# Mutations at the interface of a nanobody and an SMI1/KNR4 family protein

The target is an SMI1/KNR4 family protein from Actinomycetes, or possibly one domain of it.

Target sequence: MGYELHVTRAAEYYESEEHPIALDEWLAYAERSPTLTQGGWIWWDEDRHPFYVFTCGDGSVVSLTWFEGAIEIKGHFDGDAYREFGGLAEDFQASLQGDDGERYTPSGALPPSH

Starting nanobody: QVQLQESGGGLVQAGGSLRLSCAASGTISRIKVEGWYRQAPGKQREWVAGITGSGRTMYADFVKGRFTISRDNAKNTVFLQMNSLKPEDTAVYYCNRENYGSSSGRDPWGKGTQVTVSS

Backbone model:
Amino acid sequence: MGYELHVTRAAEYYESEEHPIALDEWLAYAERSPTLTQGGWIWWDEDRHPFYVFTCGDGSVVSLTWFEGAIEIKGHFDGDAYREFGGLAEDFQASLQGDDGERYTPSGALPPSH
Amino acid sequence: QVQLQESGGGLVQAGGSLRLSCAASGTISRIKVEGWYRQAPGKQREWVAGITGSGRTMYADFVKGRFTISRDNAKNTVFLQMNSLKPEDTAVYYCNRENYGSSSGRDPWGKGTQVTVSS
Repeated sequence: MGYELHVTRAAEYYESEEHPIALDEWLAYAERSPTLTQGGWIWWDEDRHPFYVFTCGDGSVVSLTWFEGAIEIKGHFDGDAYREFGGLAEDFQASLQGDDGERYTPSGALPPSH
Repeated sequence: QVQLQESGGGLVQAGGSLRLSCAASGTISRIKVEGWYRQAPGKQREWVAGITGSGRTMYADFVKGRFTISRDNAKNTVFLQMNSLKPEDTAVYYCNRENYGSSSGRDPWGKGTQVTVSS
């Protein structure tokens, strides 16, 4: 189903515009990344922006798209993907959050519940 | 519970136009993005266009300039104006909405509406 991850500097990912990752900041990072490749283009209003992909060990493709101050991550996630995105969040001094409020560590692990 | 209903599909010659509608019923809350998707036989469903709660539009590169997404908030309806249609646009078109804060994050898919573009 449509479970997504979010790289955000905000306490809640739906508040990302209040504590944004800048678009130019993201593009510079993604362009230099050894693990992300450009997957294509998205038109935002009249501007064209690249989106990036991460290919999992099983061949599944995960897309990464900047959206309103956060990085939106969609696809099938394996352990390599979670580790990649935890590191990405750390590189931005941000957190990796799931749709349901999950807070992943920089290693991509979900802390034990109490 | 939200129910989505697509309409406006049909058979059209290449170069023609169609306007798809997506009516939503039920409680509307924290909508992140409303979008159009399509799926041709034997292919994966692919994203086509989206519109945010604030009205910003997004398009896949292969439809930019030909398709226009819009929303009528009073009618809780999203539209996809499809111009300059090509045979490769033939697919079942679905609308869907991404919502904030639920475990699924997305409304259930509708039945879709068939678009067939003949040469």

The site combines aromatic residues (W41, W43, W44 and F67 in strands, Y13 and Y14 in a loop) with acidic ones, including E4, D45 and E72. The nanobody engages it with all three CDRs and part of its framework. Numbering is sequential along each chain, not by an antibody scheme.

All structures and binding changes here come from computation rather than experiment. Each design mutates the reference, the best nanobody so far, and is compared with it.

## 1. R30M/R56I

R30 in CDR1 rests on target Y14, while R56 in CDR2 lies against target W44 and forms a salt bridge with D45. The double mutant is predicted to bind far more weakly, and the starting nanobody remains the reference. No reliable pose emerges. Lost charge pairing may contribute, but the mutations cannot be separated.

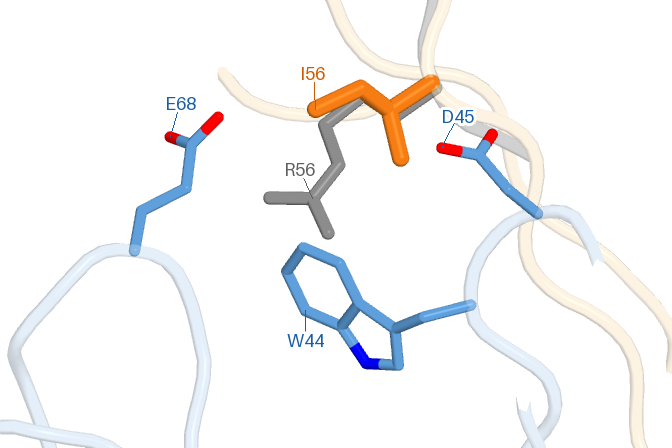
R56I near target W44, D45 and E68, with the old side chain gray, the new one orange and target residues blue. These views use one predicted model apiece and draw its polar contacts as dashes; the text goes by what most predictions agree on, which may be fewer bonds.

## 2. M58W/S102N

M58 in CDR2 contacts target W44 and F67, and S102 in CDR3 grazes target D99 and D100. The pair is predicted to weaken binding and is dropped. Although the pose is uncertain, tryptophan may be too bulky beside those rings.

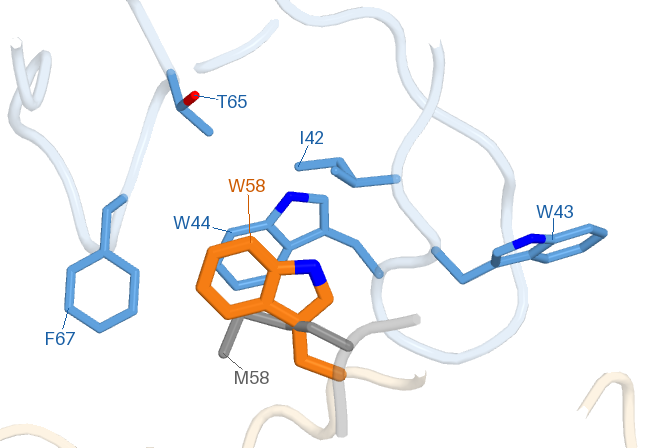
M58W beside target W44 and F67.

## 3. K32L/T52N

K32 in CDR1 forms salt bridges with target E4 and E72. Both it and T52 in CDR2 touch target F67. This design underperforms badly in silico, leaving the reference unchanged. Its placement is unresolved, but leucine cannot pair with the glutamates, a plausible part of the cost.

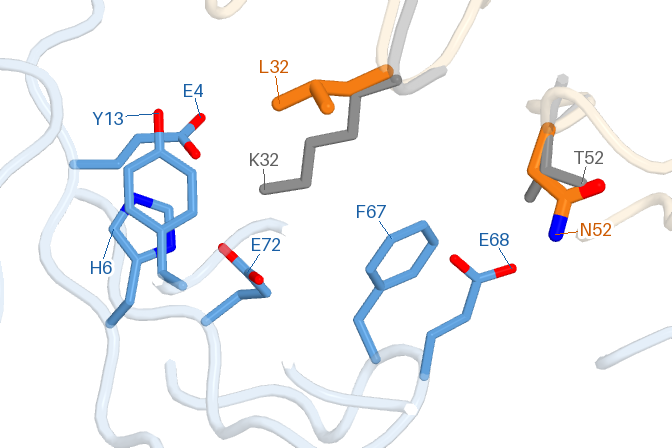
K32L/T52N overlaid on the reference pose, near target E4, F67 and E72.

## 4. T52W/S102D

Here T52, against target F67, becomes tryptophan, and S102, near target D99 and D100, becomes aspartate. Together they are predicted to destabilize the complex greatly and are discarded. Without a dependable pose, crowding and repulsion between acids are only possibilities.

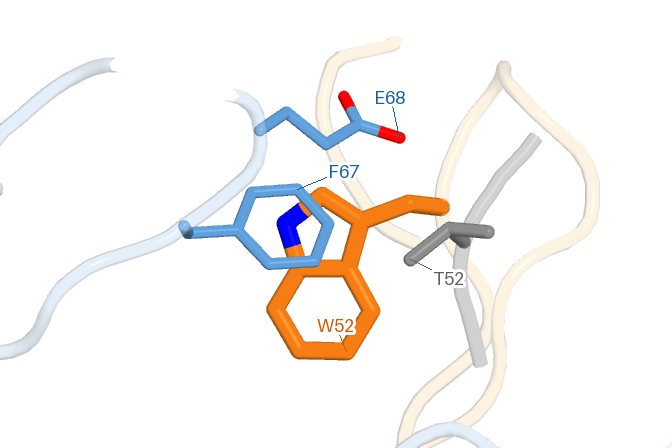
T52W beside target F67 and E68.

## 5. T52H/S102H

Histidine now replaces both residues, at target F67 and at the target's D99–D100 loop. Weaker binding is predicted, so neither is kept. The pose is again unsettled. Position 52 may favor a small side chain, although it never changes alone.

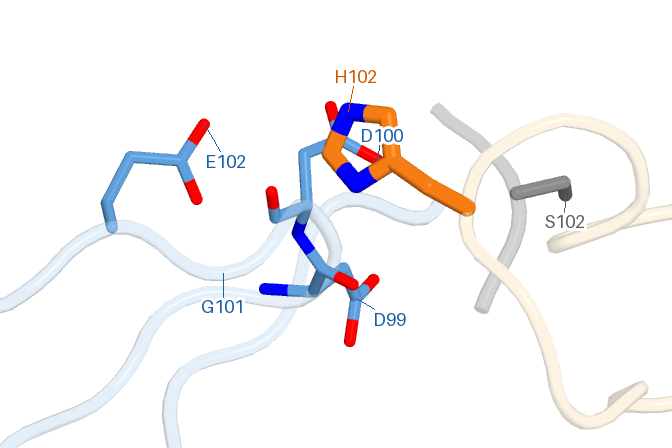
S102H overlaid on the reference pose, near target D99 and D100.

## 6. K32T

This single mutation removes the lysine that pairs with target E4 and E72 and touches F67. It is predicted to weaken binding sharply and is set aside. No trustworthy pose results, but as with leucine, the loss suggests that this acidic patch favors a long, positive side chain.

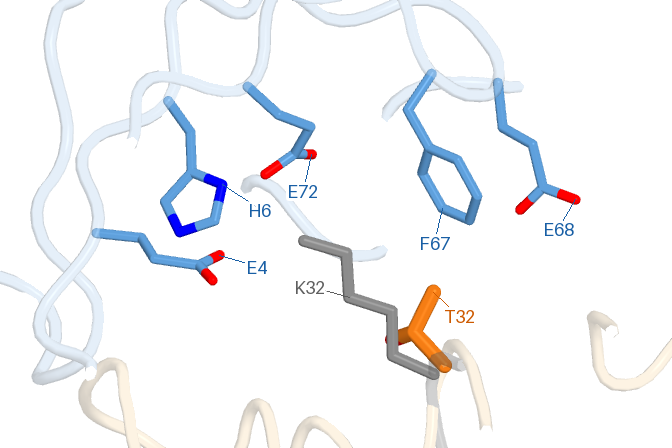
K32T overlaid on the reference pose, near target E4, F67 and E72.

## 7. R56Q

Glutamine replaces the arginine that lies on target W44 and pairs with D45. The design is predicted to bind more weakly, and R56 stays. The geometry is uncertain, though a neutral amide cannot reproduce the salt bridge.

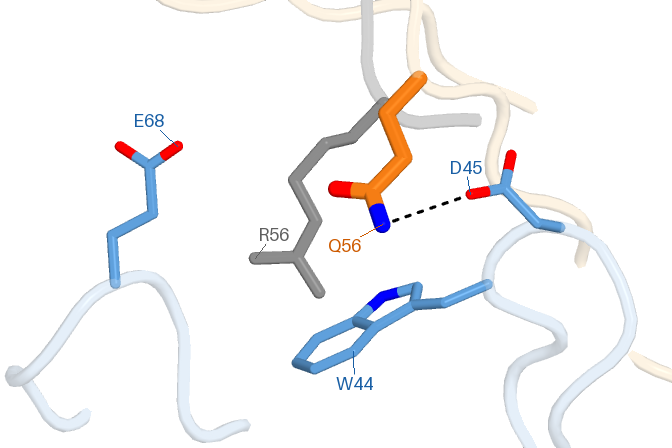
R56Q near target W44, D45 and E68.

## 8. R56L

Leucine takes the same place beside target W44 and D45. The reference stands, as this mutation is predicted to destabilize the complex severely. It too lacks a reliable pose. Comparison with glutamine and isoleucine suggests that polarity partly substitutes for charge here, whereas hydrophobic bulk does not.

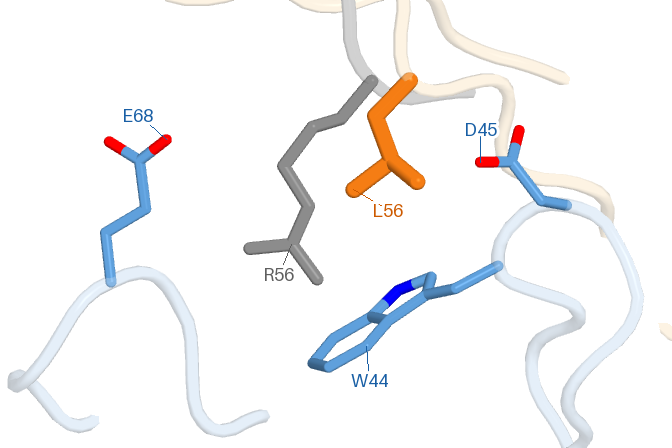
R56L near target W44, D45 and E68.

## 9. K32R/V33R

K32 pairs with target E4 and E72, and both it and neighboring V33 contact target F67. The double arginine is predicted to bind more tightly and becomes the reference.

The nanobody shifts. R32 lies against target Y14 and F67 and pairs with E68 and E72, while R33 touches F67 and pairs with E72, despite nearby target K74. Binder D61 gains a backbone hydrogen bond to target W41, and the contact of binder R30 with target Y14 is among those lost. Arginine probably suits this patch because it can both cover rings and pair with acids, though neither mutation earns the credit alone.

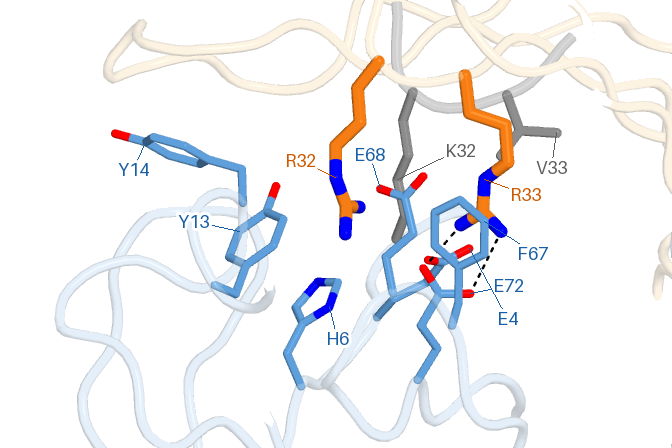
K32R/V33R among target Y14, F67, E68 and E72.

## 10. G105R

G105 in CDR3 only brushes target Y13. Arginine here is predicted to strengthen binding and is carried forward. It lies along Y13 and forms a salt bridge with target E12, which apparently outweighs losses elsewhere, including the pairing of binder R32 with target E68.

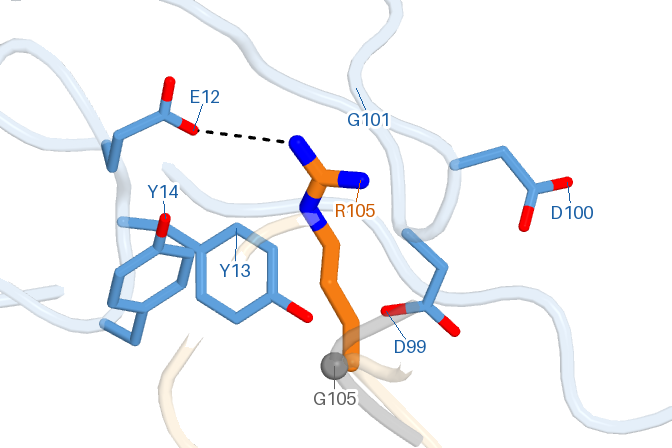
G105R near target E12, Y13 and Y14.

## 11. M58G/S103D

M58 contacts target W44 and F67, whereas S103 in CDR3 has no persistent partner. The combination outperforms the reference by a wide margin in silico and replaces it.

G58 scarcely reaches target W43 and W44, and D103 still has no lasting contact. However, binder R33, W47 and T52 all gain contact with W44. Removing methionine plausibly lets them close around that ring, although a contribution from D103 cannot be excluded.

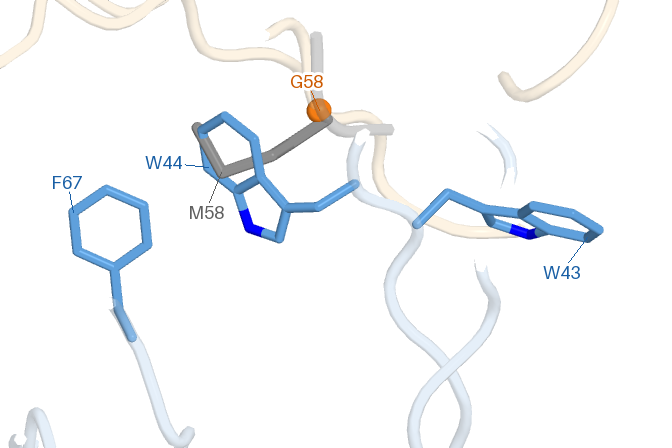
M58G beside target W43, W44 and F67.

## 12. R32K/R106S

R32 now rests on target Y14 and F67, and R106 in CDR3 pairs with target E4 and D99. Much weaker binding is predicted, so both arginines stay. K32 only skims Y14, S106 has no stable partner, and binder S102 loses its hydrogen bond to Y14. Reduced ring contact and lost salt bridges may both contribute.

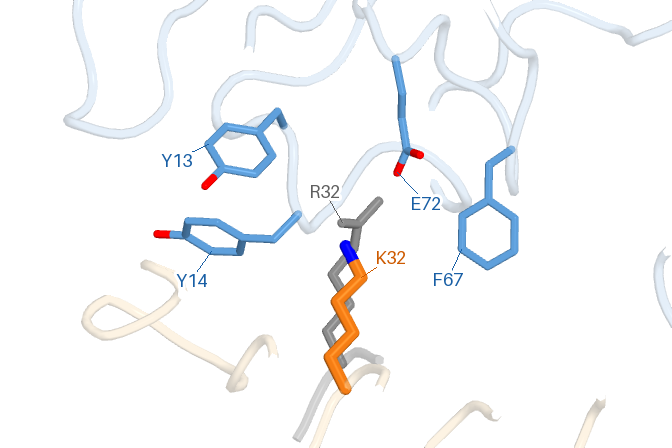
R32K near target Y14, F67 and E72.

## 13. Y59F

Y59 in CDR2 forms a backbone hydrogen bond with target W43. Predicted binding is essentially unchanged, and the reference is retained. F59 preserves that bond, suggesting that the hydroxyl is dispensable.

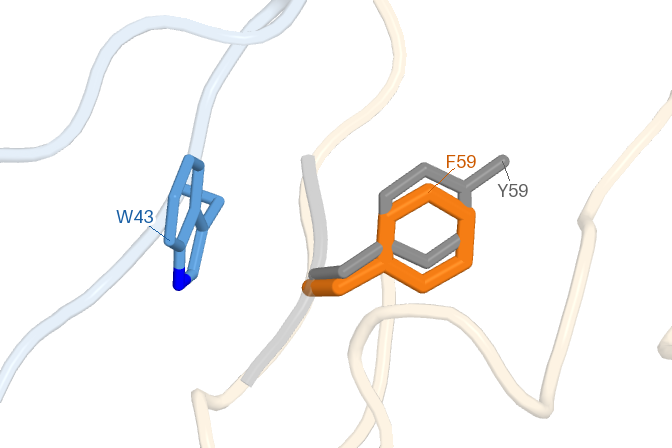
Y59F beside target W43.

## 14. R32S

Serine replaces the arginine lying against target Y14 and F67. This is predicted to destabilize the complex substantially and is not adopted. S32 makes no sustained contact, and binder R105 loses its hold on target E12, Y13 and D100. R32 therefore seems to help position CDR3 as well as covering the rings.

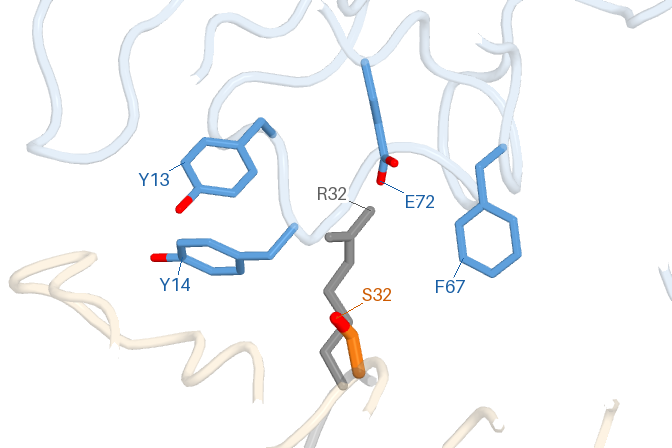
R32S near target Y13, Y14 and F67.

## 15. Y100F

Y100 in CDR3 leans on target Y14. The mutant performs about equally in silico, so tyrosine stays. F100 keeps the contact, which probably depends on the ring rather than the hydroxyl.

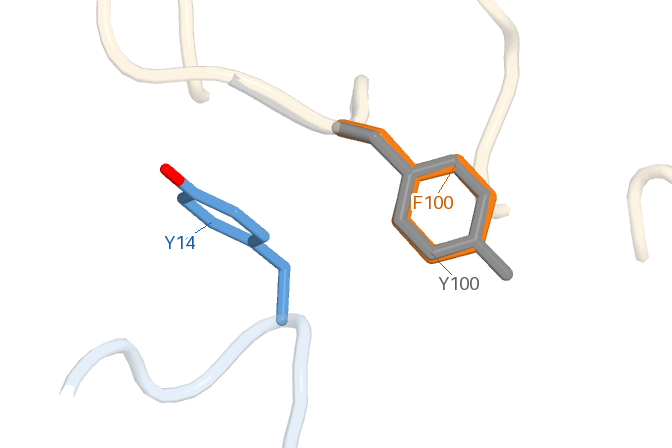
Y100F beside target Y14.

## 16. G58I/Y100W

G58 makes slight contact with target W43 and W44, and Y100 rests on target Y14. The pair is predicted to bind far more weakly and is discarded. W100 still meets Y14 and I58 reaches W44 and F67, but binder R33, W47 and T52 all lose W44. This reversal of design 11 supports the idea that bulk at position 58 obstructs better packing, though W100 may share the cost.

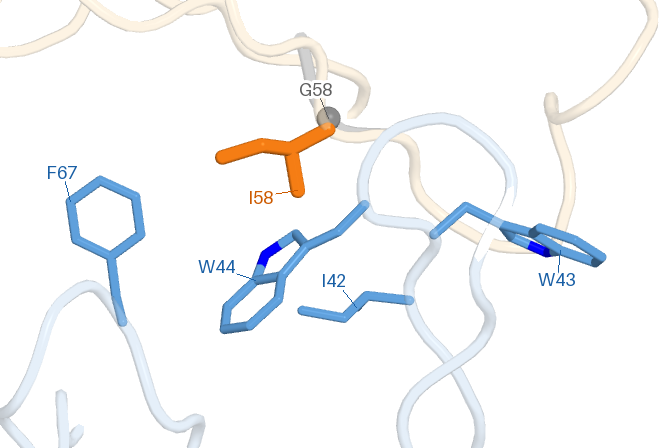
G58I beside target W44 and F67.

## 17. R33N/G101K

R33 contacts target W44 and F67 and pairs with E72, while G101 in CDR3 grazes target Y14. These mutations are predicted to weaken binding greatly, and the reference holds. N33 retains only F67, and K101 remains marginal at Y14. Losing arginine's reach and charge is a likely cause, but its effect is not isolated.

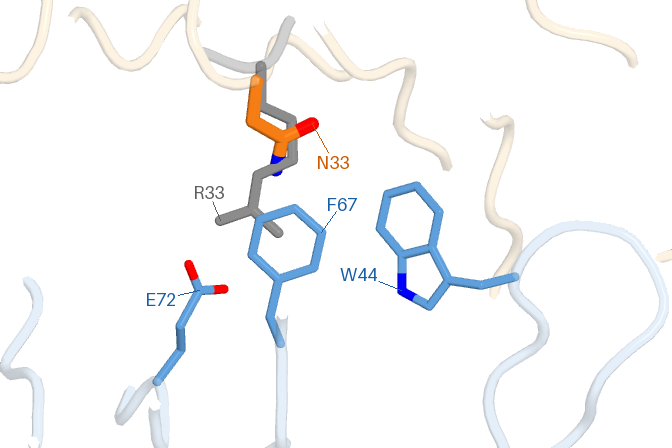
R33N near target W44, F67 and E72.

## The resulting nanobody

Design 11 is the best overall, carrying K32R/V33R/M58G/S103D/G105R. It is predicted to bind far more tightly than the starting nanobody, with a confidently modelled interface.

Final sequence: QVQLQESGGGLVQAGGSLRLSCAASGTISRIRREGWYRQAPGKQREWVAGITGSGRTGYADFVKGRFTISRDNAKNTVFLQMNSLKPEDTAVYYCNRENYGSDSRRDPWGKGTQVTVSS

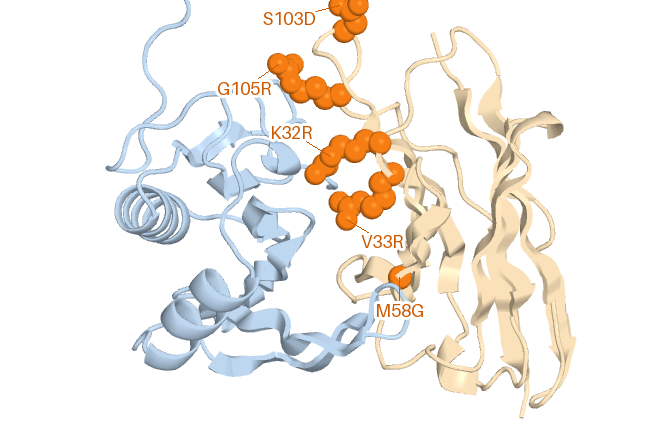
The final complex, with the target pale blue, the nanobody pale orange and side chains that differ from the start as orange spheres.

## What the target favors

The predictions favor arginine where target rings adjoin acids. Binder R32 covers target Y14 and F67, R33 spans W44, F67 and E72, and R56 joins W44 to D45 and E68. In CDR3, R105 reaches target E12 and Y13, and R106 pairs with E4 and D99. Support from single mutations exists for positions 32, 56 and 105.

Target W44 appears best accommodated by glycine at binder position 58, which leaves room for R33, W47 and T52. Alongside it, binder T57, Y59 and D61 make backbone hydrogen bonds to target D45, W43 and W41. Tyrosine and phenylalanine serve about equally at binder positions 59 and 100.

The predictions argue against short or neutral side chains at binder position 32 and against losing the charge at 56. On the less direct evidence of paired mutations, they also disfavor bulk at 52 or 58 and removal of the arginines at 33 or 106.